# Designing an antibody Fv against Msr2443

The target is Msr2443, a protein from Mesorhizobium, or possibly one domain of it.

Target sequence: MSEPTVAQATESIYASLRADNADIDVHIATLKAALAREGTKQAVFDPTKLAQNNRQGRKLMQAYFRQRGVSVSFSN

Starting Fv: VH: EVKLEESGGGLVQPGGSMKLSCAASGFGNTPKLADWVRQSPEKGLEWVAEIIYIGGEIAIHYAESVKGRFTVSRDDSKSSVYLQMNSLRAEDTGIYYCSGYSDDYWGQGTLVTVSA VL: QVVLTQSPGIMSASPGEKVTITCSASSSVSYMYWFQQKPGTSPKLWIYSTSNLASGVPARFRGSGSGTSYSLTISRMEAEDAATYYCQQDASTGMTFGGGTKLEIK

Backbone model:
Amino acid sequence: MSEPTVAQATESIYASLRADNADIDVHIATLKAALAREGTKQAVFDPTKLAQNNRQGRKLMQAYFRQRGVSVSFSN
Amino acid sequence: EVKLEESGGGLVQPGGSMKLSCAASGFGNTPKLADWVRQSPEKGLEWVAEIIYIGGEIAIHYAESVKGRFTVSRDDSKSSVYLQMNSLRAEDTGIYYCSGYSDDYWGQGTLVTVSA
Amino acid sequence: QVVLTQSPGIMSASPGEKVTITCSASSSVSYMYWFQQKPGTSPKLWIYSTSNLASGVPARFRGSGSGTSYSLTISRMEAEDAATYYCQQDASTGMTFGGGTKLEIK
């Protein structure tokens, strides 16, 4: 299957964040499509895997993804 | 290093207006996320508003108690964030802090007293 | 909206006593933050991400908890620890603070 799952797209986001946001907009678009296919309204991230796990990092990430049509929340 | 300094507080009558400034200094630019938090003996610490600048866009959110009366803005040429407060009430009395850059950068605060 | 309820509101402790301050959230949160404030100063980040001590915080402090129940513990009270402690979480919109716990030295 060539269609990434939400989980697979989420892992690609973590990898992008570790690589200075390499291709982040492409990965967000992939995540958006996966959310739509699975009927999931929010992408849930583990905050311990983020490059910047503080209030600024999480709020900036949420705002950036929302601009691209993806609602983000954080687990734990 | 990076510092935040609030100014513009003072005494104002109910129904009045006041504009607070939060000036960023040091090596950083205007913080991409900034918040206004106020403190009073009656209510303790109370979040007031946030302003987020990322991806060329601004997002602003307000506490319900101030929505429609307060306006946050930023001016990157002055490395500053502002809080315009209108229709002030006695319950708006408190020390107003700005917070930004990270979880542990808070200014010294500026006192706003709303009293007849 | 998440409501944080701190307990107790005020307490006293003798030097050397163990102190525990609790913070209950109205719904589950991922992390809790703690601030220390002394009169005439701005709040200072004390414990971040539930259990990590901010820079310069003495090792006698500990943060713990998960879900809706969090605590700040001082293993042995010192006079300099007398302050007000606030719990805080960063919900999707803004900050939410507890009402504070005023800790006094006996």
């Amino acid at each position: 299957m060539s269609e990434p799952t939400v989980a697979q797209a989420t892992e690609s986001i973590y990898a992008s964040l570790r690589a200075d946001n390499a291709d982040i907009d492409v990965h967000i678009a992939t995540l958006k499509a996966a959310l739509a296919r699975e009927g999931t309204k929010q992408a849930v991230f583990d905050p311990t895997k983020l490059a910047q796990n503080n209030r600024q990092g999480r709020k900036l990430m949420q705002a950036y993804f929302r601009q691209r049509g993806v609602s983000v929340s954080f687990s734990n | 290093e990076v510092k935040l300094e609030e100014s513009g507080g003072g005494l104002v009558q109910p129904g009045g207006s006041m504009k607070l400034s939060c000036a960023a200094s040091g090596f950083g630019n205007t913080p991409k996320l900034a918040d206004w938090v106020r403190q009073s003996p009656e209510k303790g610490l109370e979040w007031v508003a946030e302003i987020i600048y990322i991806g060329g866009e601004i997002a602003i959110h307000y506490a319900e108690s101030v929505k429609g009366r307060f306006t946050v803005s930023r001016d990157d040429s002055k490395s500053s964030v502002y809080l315009q407060m209108n229709s002030l009430r006695a319950e708006d009395t408190g020390i107003y802090y700005c917070s930004g850059y990270s979880d542990d950068y808070w200014g010294q605060g500026t006192l706003v007293t709303v009293s007849a | 909206q998440v409501v944080l309820t701190q307990s107790p509101g005020i307490m006293s402790a003798s030097p050397g006593e163990k102190v525990t301050i609790t913070c209950s959230a109205s719904s589950s949160v991922s992390y809790m933050y703690w601030f220390q404030q002394k009169p005439g100063t701005s709040p200072k980040l004390w414990i971040y991400s539930t259990s990590n001590l901010a820079s310069g915080v003495p090792a006698r402090f500990r943060g713990s908890g998960s879900g809706t129940s969090y605590s700040l513990t001082i293993s042995r009270m010192e006079a300099e620890d007398a302050a007000t402690y606030y719990c805080q979480q960063d919900a999707s919109t803004g900050m939410t603070f507890g009402g504070g716990t005023k800790l006094e030295i006996k």

The site is mostly helical, running from basic R55, R58 and K59 to L60, A63, Y64 and Q67, with P47, F74 and several loop asparagines nearby. Every structure and outcome here is computed, and none comes from an assay.

Binder residues are marked HC (heavy chain) or LC (light chain) and numbered sequentially along each chain; unmarked residues are the target's. Each design adds mutations to the template, the best design so far.

## The loops around the helix

Design 1 combines HC I54M, HC G55K, LC Y33F and LC D90E. HC I54 rests on L60, A63 and Y64, its backbone hydrogen-bonded to Q67, while HC G55 grazes Y64 and Q67. LC Y33 hydrogen-bonds to R58, and LC D90 salt-bridges R58 and touches R55. Up, down or flat: binding after these mutations?

Prediction: Far down. No reliable binding mode emerges. Phenylalanine lacks tyrosine's hydroxyl, but any of the four mutations could be responsible.

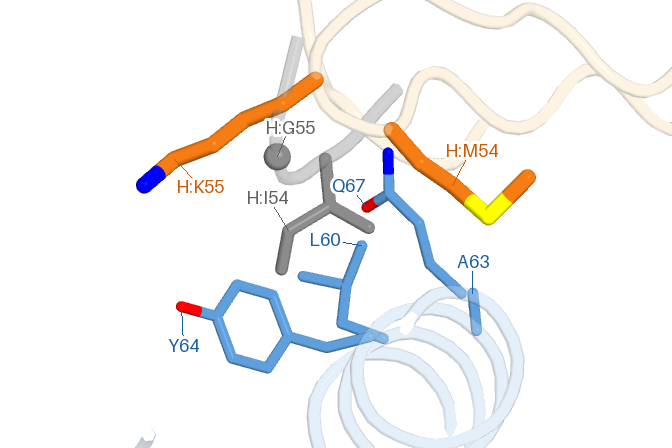
HC I54M and HC G55K beside L60, A63, Y64 and Q67, with old side chains gray, new ones orange and target residues blue. Here and below, any dashes link polar atoms that lie close in one sampled model; only those that persist from model to model count as bonds in the text.

Design 2 pairs HC G55M and LC Y33F with HC E57D and HC Y101T. HC E57 lies against Q67, and HC Y101 makes a backbone hydrogen bond to Q56. Are these mutations expected to increase affinity?

Prediction: No; a large decrease is expected. The Fv cannot be placed confidently. As in design 1, a glycine and a hydroxyl disappear, making both suspects.

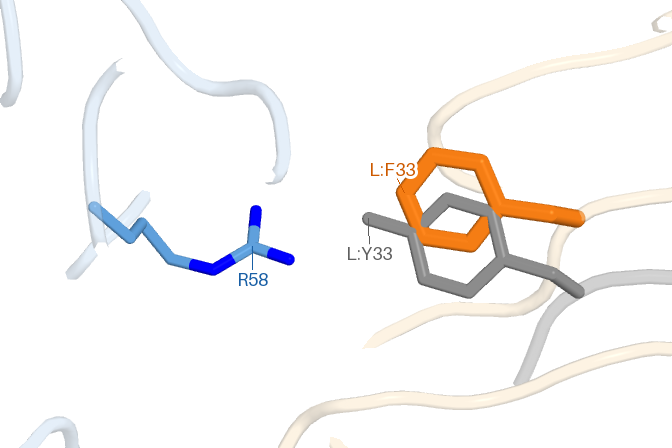
LC Y33F beside R58.

Design 3 makes only HC Y53L, replacing a tyrosine with no consistent target contact. Would this variant outcompete the template?

Prediction: No, plausibly it would lose badly. The complex becomes uncertain, which contacts cannot explain. The ring may support CDR-H2 itself.

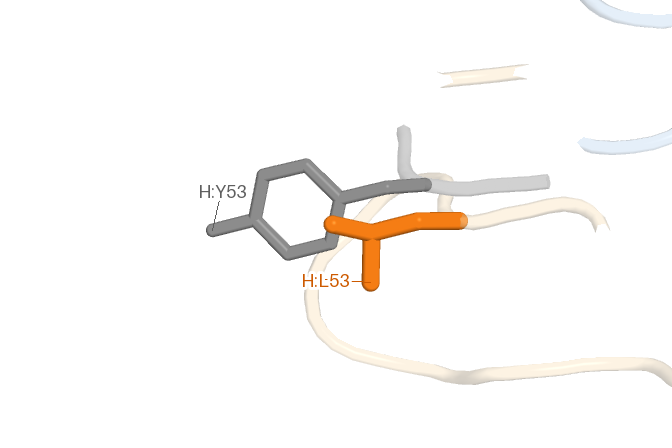
HC Y53L, with no target residue close enough to draw.

Design 4 carries HC Y53K, HC Y101F, LC Y31G and LC T93S. LC Y31 covers P47, LC T93 brushes K59, and HC Y101 bonds to Q56. Up, down or flat?

Prediction: Far down, without a dependable pose. Losing HC Y53 might suffice, though glycine also removes the ring from P47.

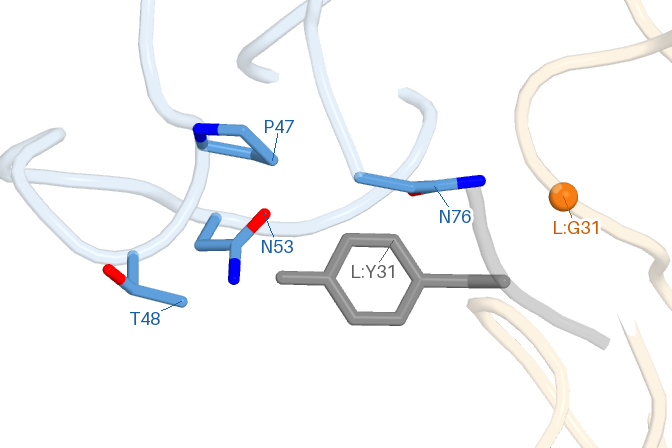
LC Y31G near P47, T48, N53 and N76.

## The light chain beside R58 and K59

Design 5 makes LC Y33W, replacing the tyrosine hydrogen-bonded to R58. Is this expected to increase affinity?

Prediction: No; a decrease is expected. Tryptophan lies against R58 without the hydrogen bond. Arginine donates hydrogen bonds, and tryptophan has no hydroxyl to accept one, which probably explains the loss.

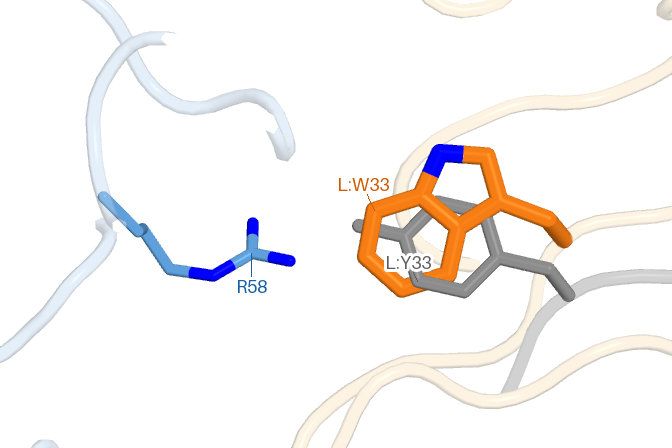
LC Y33W beside R58.

Design 6 makes LC S92N, where the serine has a backbone hydrogen bond to K59. Would this variant outcompete the template?

Prediction: Plausibly not; they look evenly matched. The bond persists, presumably because a main-chain contact depends little on the side chain. The template keeps serine.

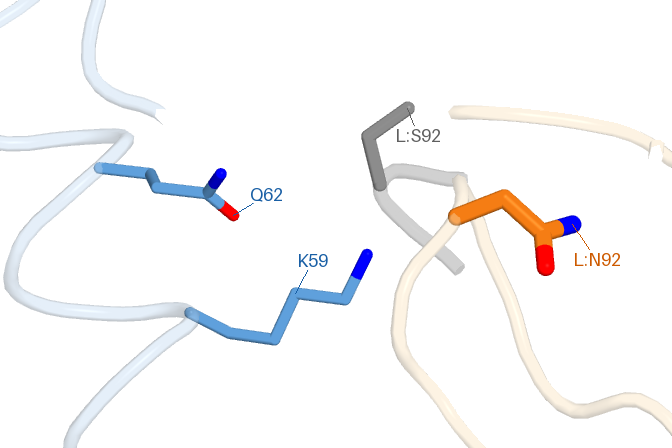
LC S92N near K59 and Q62.

Design 7 makes LC Y31F, changing the ring that covers P47. Up, down or flat?

Prediction: Up. Phenylalanine reaches R58 and F74 as well as P47. Without a hydroxyl, the ring probably settles better among proline, phenylalanine and the arginine's hydrocarbon stem. The gain comes despite LC S30 losing its bond to the S75 backbone and LC D90 losing its R58 salt bridge. This design becomes the template.

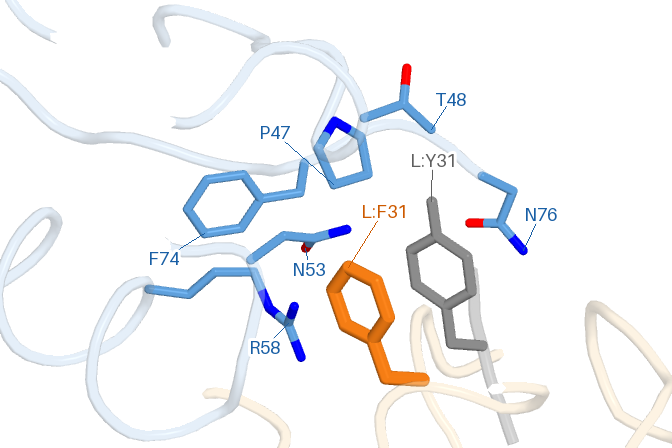
LC Y31F among P47, T48, N53, R58, F74 and N76.

## The heavy-chain loops and their neighbors

Design 8 makes HC G55P, at the glycine skimming Y64 and Q67. Is this expected to increase affinity?

Prediction: No; a decrease is expected. Proline meets Y64, and new hydrogen bonds join HC E57 to Q67 and LC Y70 to N76. However, HC I54 trades its backbone bond to Q67 for simple packing. Proline's rigidity may distort the turn.

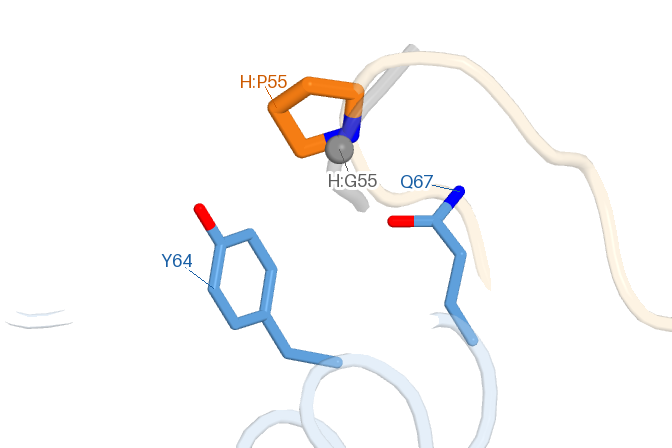
HC G55P beside Y64 and Q67.

Design 9 combines HC L33A, HC I52G, HC Y101F and LC D90E. HC L33 sits against Q56 and K59, HC I52 grazes K59, L60 and A63, and HC Y101 now only brushes Q56. In this template, LC D90 salt-bridges R55 and K59. Would this variant outcompete it?

Prediction: No, plausibly it would lose badly. The Fv docks differently. HC A33 merely skims N54, HC G52 and HC F101 lack steady contacts, and LC E90 touches R55 without either salt bridge. Lost packing and lost charge pairing may both contribute.

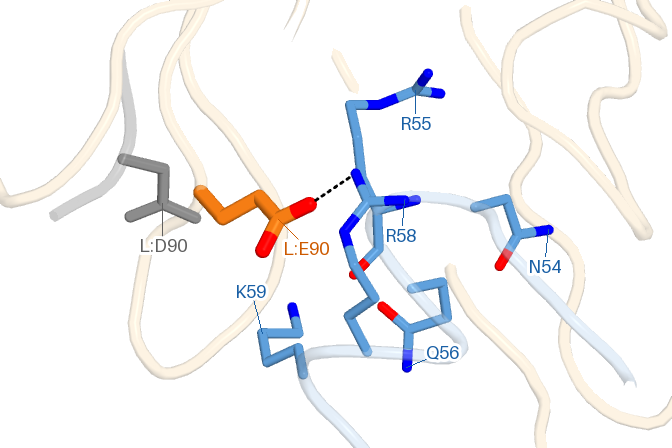
LC D90E near N54, R55, Q56, R58 and K59.

Design 10 carries HC K32Q, HC I52V, HC D104P and LC F31L. HC K32 leans on L60, HC I52 lightly touches the helix, HC D104 has no regular partner, and LC F31 contacts P47, R58 and F74. Up, down or flat?

Prediction: Far down, with no trustworthy arrangement. Leucine may fill the ring's place poorly, or proline may bend CDR-H3; the effects cannot be separated.

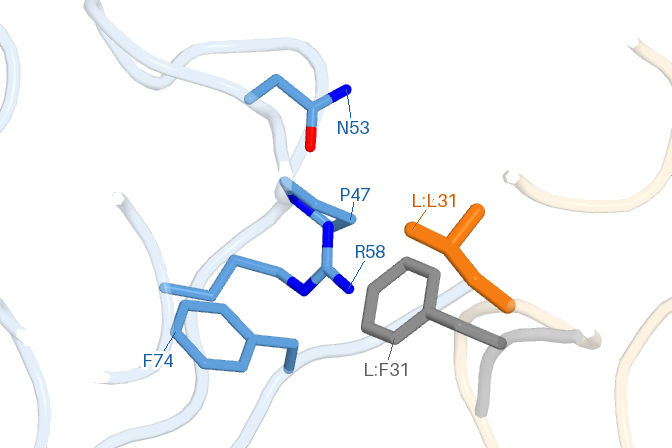
LC F31L among P47, N53, R58 and F74.

Design 11 combines HC I54V, HC Y101G, HC S102G and HC D103N. HC I54 contacts A63, Y64 and Q67. HC Y101 brushes Q56, HC S102 bonds to it through the backbone, and HC D103 now has no steady partner. Are these mutations expected to increase affinity?

Prediction: Yes, an increase is expected. Valine preserves isoleucine's contacts, and the glycines touch the target only lightly. HC N103 hydrogen-bonds to R55, and LC S49 gains a bond to the N53 backbone. A slimmer, more flexible CDR-H3 may permit these bonds, though no mutation earns individual credit. All four enter the template.

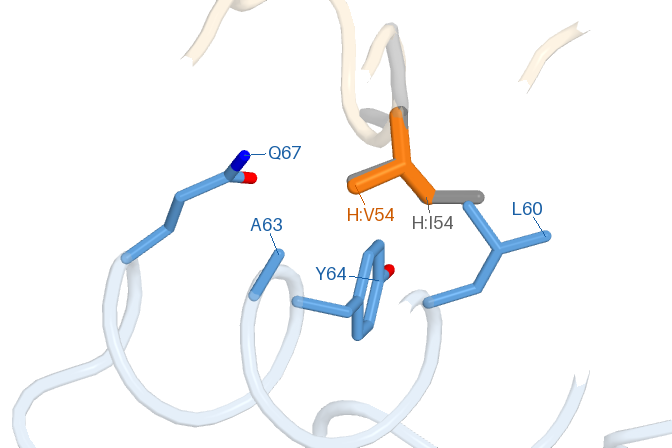
HC I54V beside L60, A63, Y64 and Q67.

## The basic patch and its flanks

Design 12 makes LC D90Y, replacing the aspartate that salt-bridges R55 and K59. Would this variant outcompete the template?

Prediction: No, plausibly it would lose badly. Tyrosine touches and hydrogen-bonds to K59, but both salt bridges vanish, and LC F31 leaves F74. A bulky neutral ring seems a poor substitute for a compact acid between two positive charges.

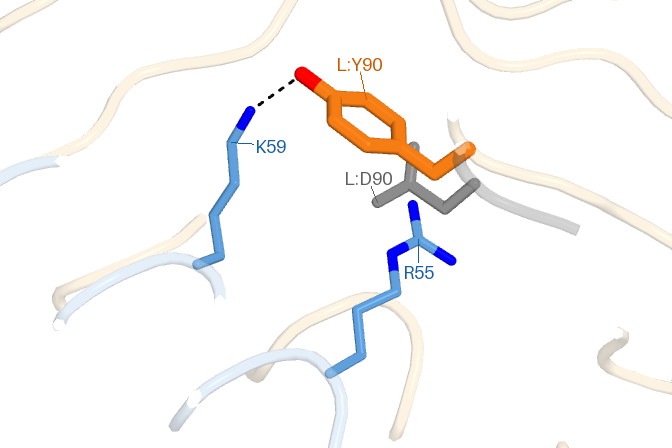
LC D90Y beside R55 and K59.

Design 13 carries HC L33I, HC G101E, HC G102H and LC D90E. HC L33 contacts Q56 and K59, the glycines skim the R55–Q56 stretch, and LC D90 pairs with R55 and K59. Up, down or flat?

Prediction: Down. HC I33 adds L60, HC E101 makes a backbone bond to R55, and HC H102 bonds to the Q56 backbone. Yet LC E90 salt-bridges R58 instead, HC E50 loses its R55 bridge, and LC F31 loses F74. The added contacts apparently cannot offset the disturbed charge network.

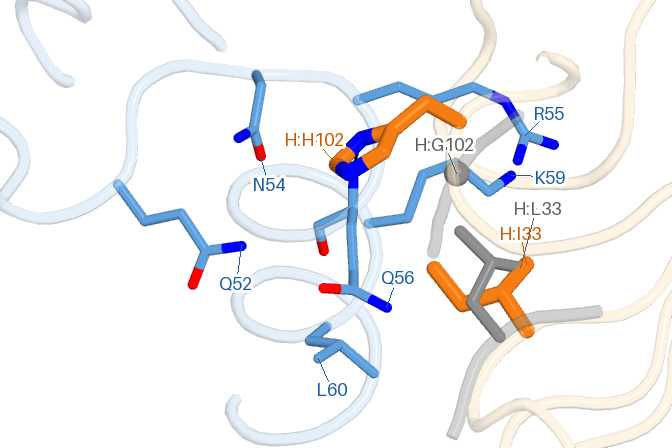
HC L33I and HC G102H near Q52, N54, R55, Q56, K59 and L60.

Design 14 makes HC V54L, where valine rests on A63 and Y64 with a backbone bond to Q67. Is this expected to increase affinity?

Prediction: No; a decrease is expected. Leucine keeps everything and adds L60, so contacts alone do not explain the result. A short, beta-branched side chain may suit the loop better.

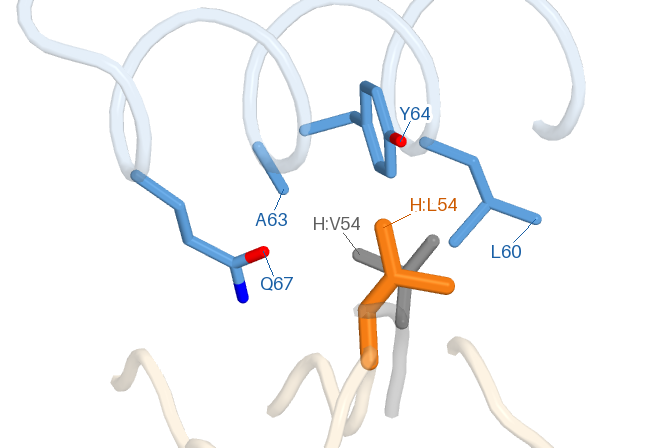
HC V54L beside L60, A63, Y64 and Q67.

Design 15 combines HC E57F, LC S30L, LC F31Y and LC Y33T. HC E57 touches Q67, LC S30 grazes F74 and N76, LC F31 contacts P47, R58 and F74, and LC Y33 lies on R55 while bonding to R58. Would this variant outcompete the template?

Prediction: No, plausibly it would lose. HC F57 spreads onto A63 and Y64, and LC L30 onto F74 and S75. However, LC Y31 misses F74, LC T33 loses touch with the target, and LC D90 drops its K59 bridge. These losses probably outweigh the extra packing.

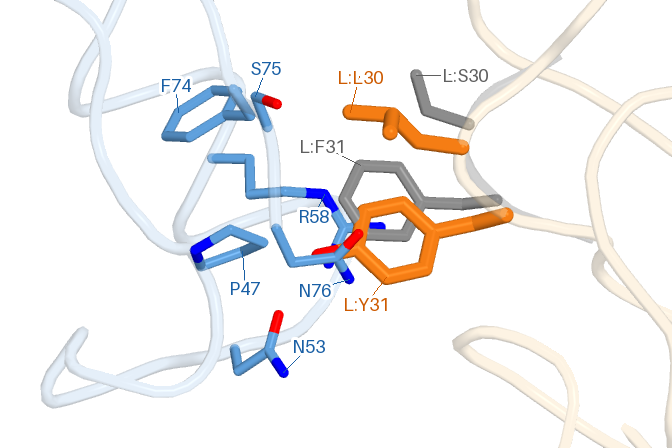
LC F31Y and LC S30L near P47, N53, R58, F74, S75 and N76.

Design 16 carries HC G28K, HC E57D, HC G101Y and HC G102S. HC G28 has no steady contact, HC E57 touches Q67, and the CDR-H3 glycines lightly meet R55 or Q56. Up, down or flat?

Prediction: Down. HC K28 finds no partner, and the shorter HC D57 only grazes Q67. HC Y101 and HC S102 hydrogen-bond to R55 and Q56, respectively, but LC Y48 leaves N54 and LC S49 loses N53. As in design 13, filling out CDR-H3 may displace the light chain.

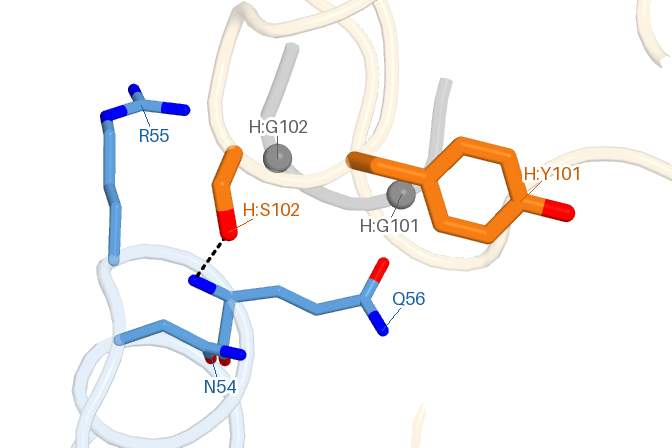
HC G102S and HC G101Y near N54, R55 and Q56.

Design 17 makes four reversions: HC V54I, HC G102S, HC N103D and LC F31Y. HC V54 sits on A63 and Y64, HC G102 skims R55 and Q56, HC N103 bonds to R55, and LC F31 contacts P47, R58 and F74. Are these mutations expected to increase affinity?

Prediction: No; a decrease is expected. HC I54 adds L60, but HC S102 makes only glancing contacts, HC D103 has no steady partner, and LC Y31 retains only R58. LC D90 also loses its K59 bridge. HC G101 alone evidently cannot sustain the template's advantage.

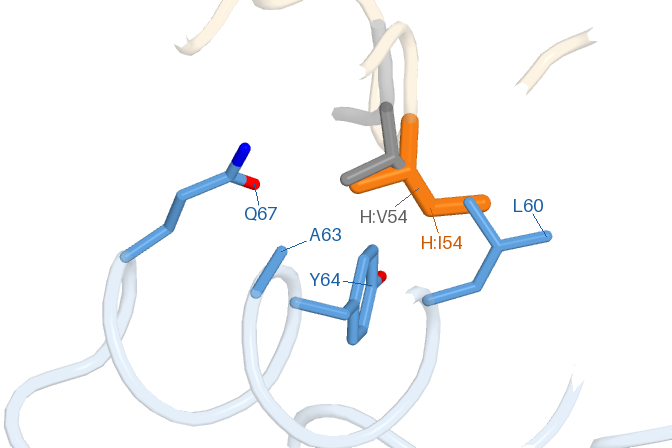
HC V54I beside L60, A63, Y64 and Q67.

## What the target wants

Design 11 is best overall, carrying LC Y31F, HC I54V, HC Y101G, HC S102G and HC D103N. Its predicted binding is far better than the starting Fv's, with moderate confidence in the modelled interface.

Its sequence: VH: EVKLEESGGGLVQPGGSMKLSCAASGFGNTPKLADWVRQSPEKGLEWVAEIIYVGGEIAIHYAESVKGRFTVSRDDSKSSVYLQMNSLRAEDTGIYYCSGGGNDYWGQGTLVTVSA VL: QVVLTQSPGIMSASPGEKVTITCSASSSVSFMYWFQQKPGTSPKLWIYSTSNLASGVPARFRGSGSGTSYSLTISRMEAEDAATYYCQQDASTGMTFGGGTKLEIK

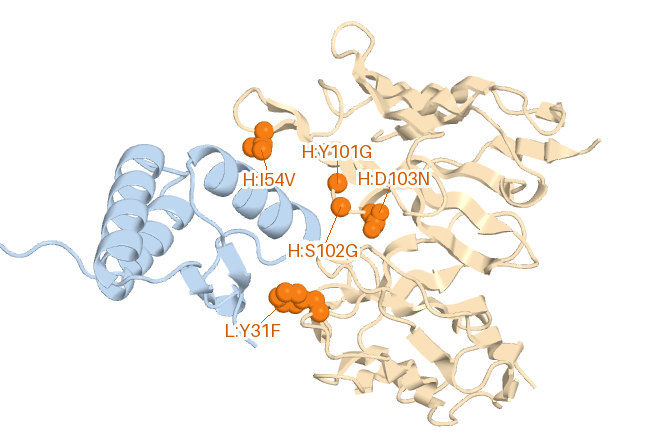
The final complex, with the target pale blue, the binder pale orange and side chains that differ from the start as orange spheres.

The predictions favor acids around the basic center: HC D35 against R55, and HC E50 and LC D90 against both R55 and K59. R58 suits hydrogen-bond acceptors, supplied by LC Y33 and LC S49, while phenylalanine at LC 31 suits the patch formed by P47, R58 and F74.

Along the helix, the models favor compact valine at HC 54 against A63 and Y64, with its backbone bonded to Q67. HC L33, HC K32 and HC E57 cover Q56 and K59, L60, and Q67, respectively. Glycines at HC 101 and 102 with asparagine at HC 103 are favored as a group, alongside that valine.

The predictions argue against tyrosine at LC 90, tryptophan at LC 33, proline at HC 55, and leucine at HC 53 or 54. Glutamate at LC 90 is doubtful, though never tried alone. Extra contacts offer little predicted benefit when they come at the expense of existing salt bridges and hydrogen bonds.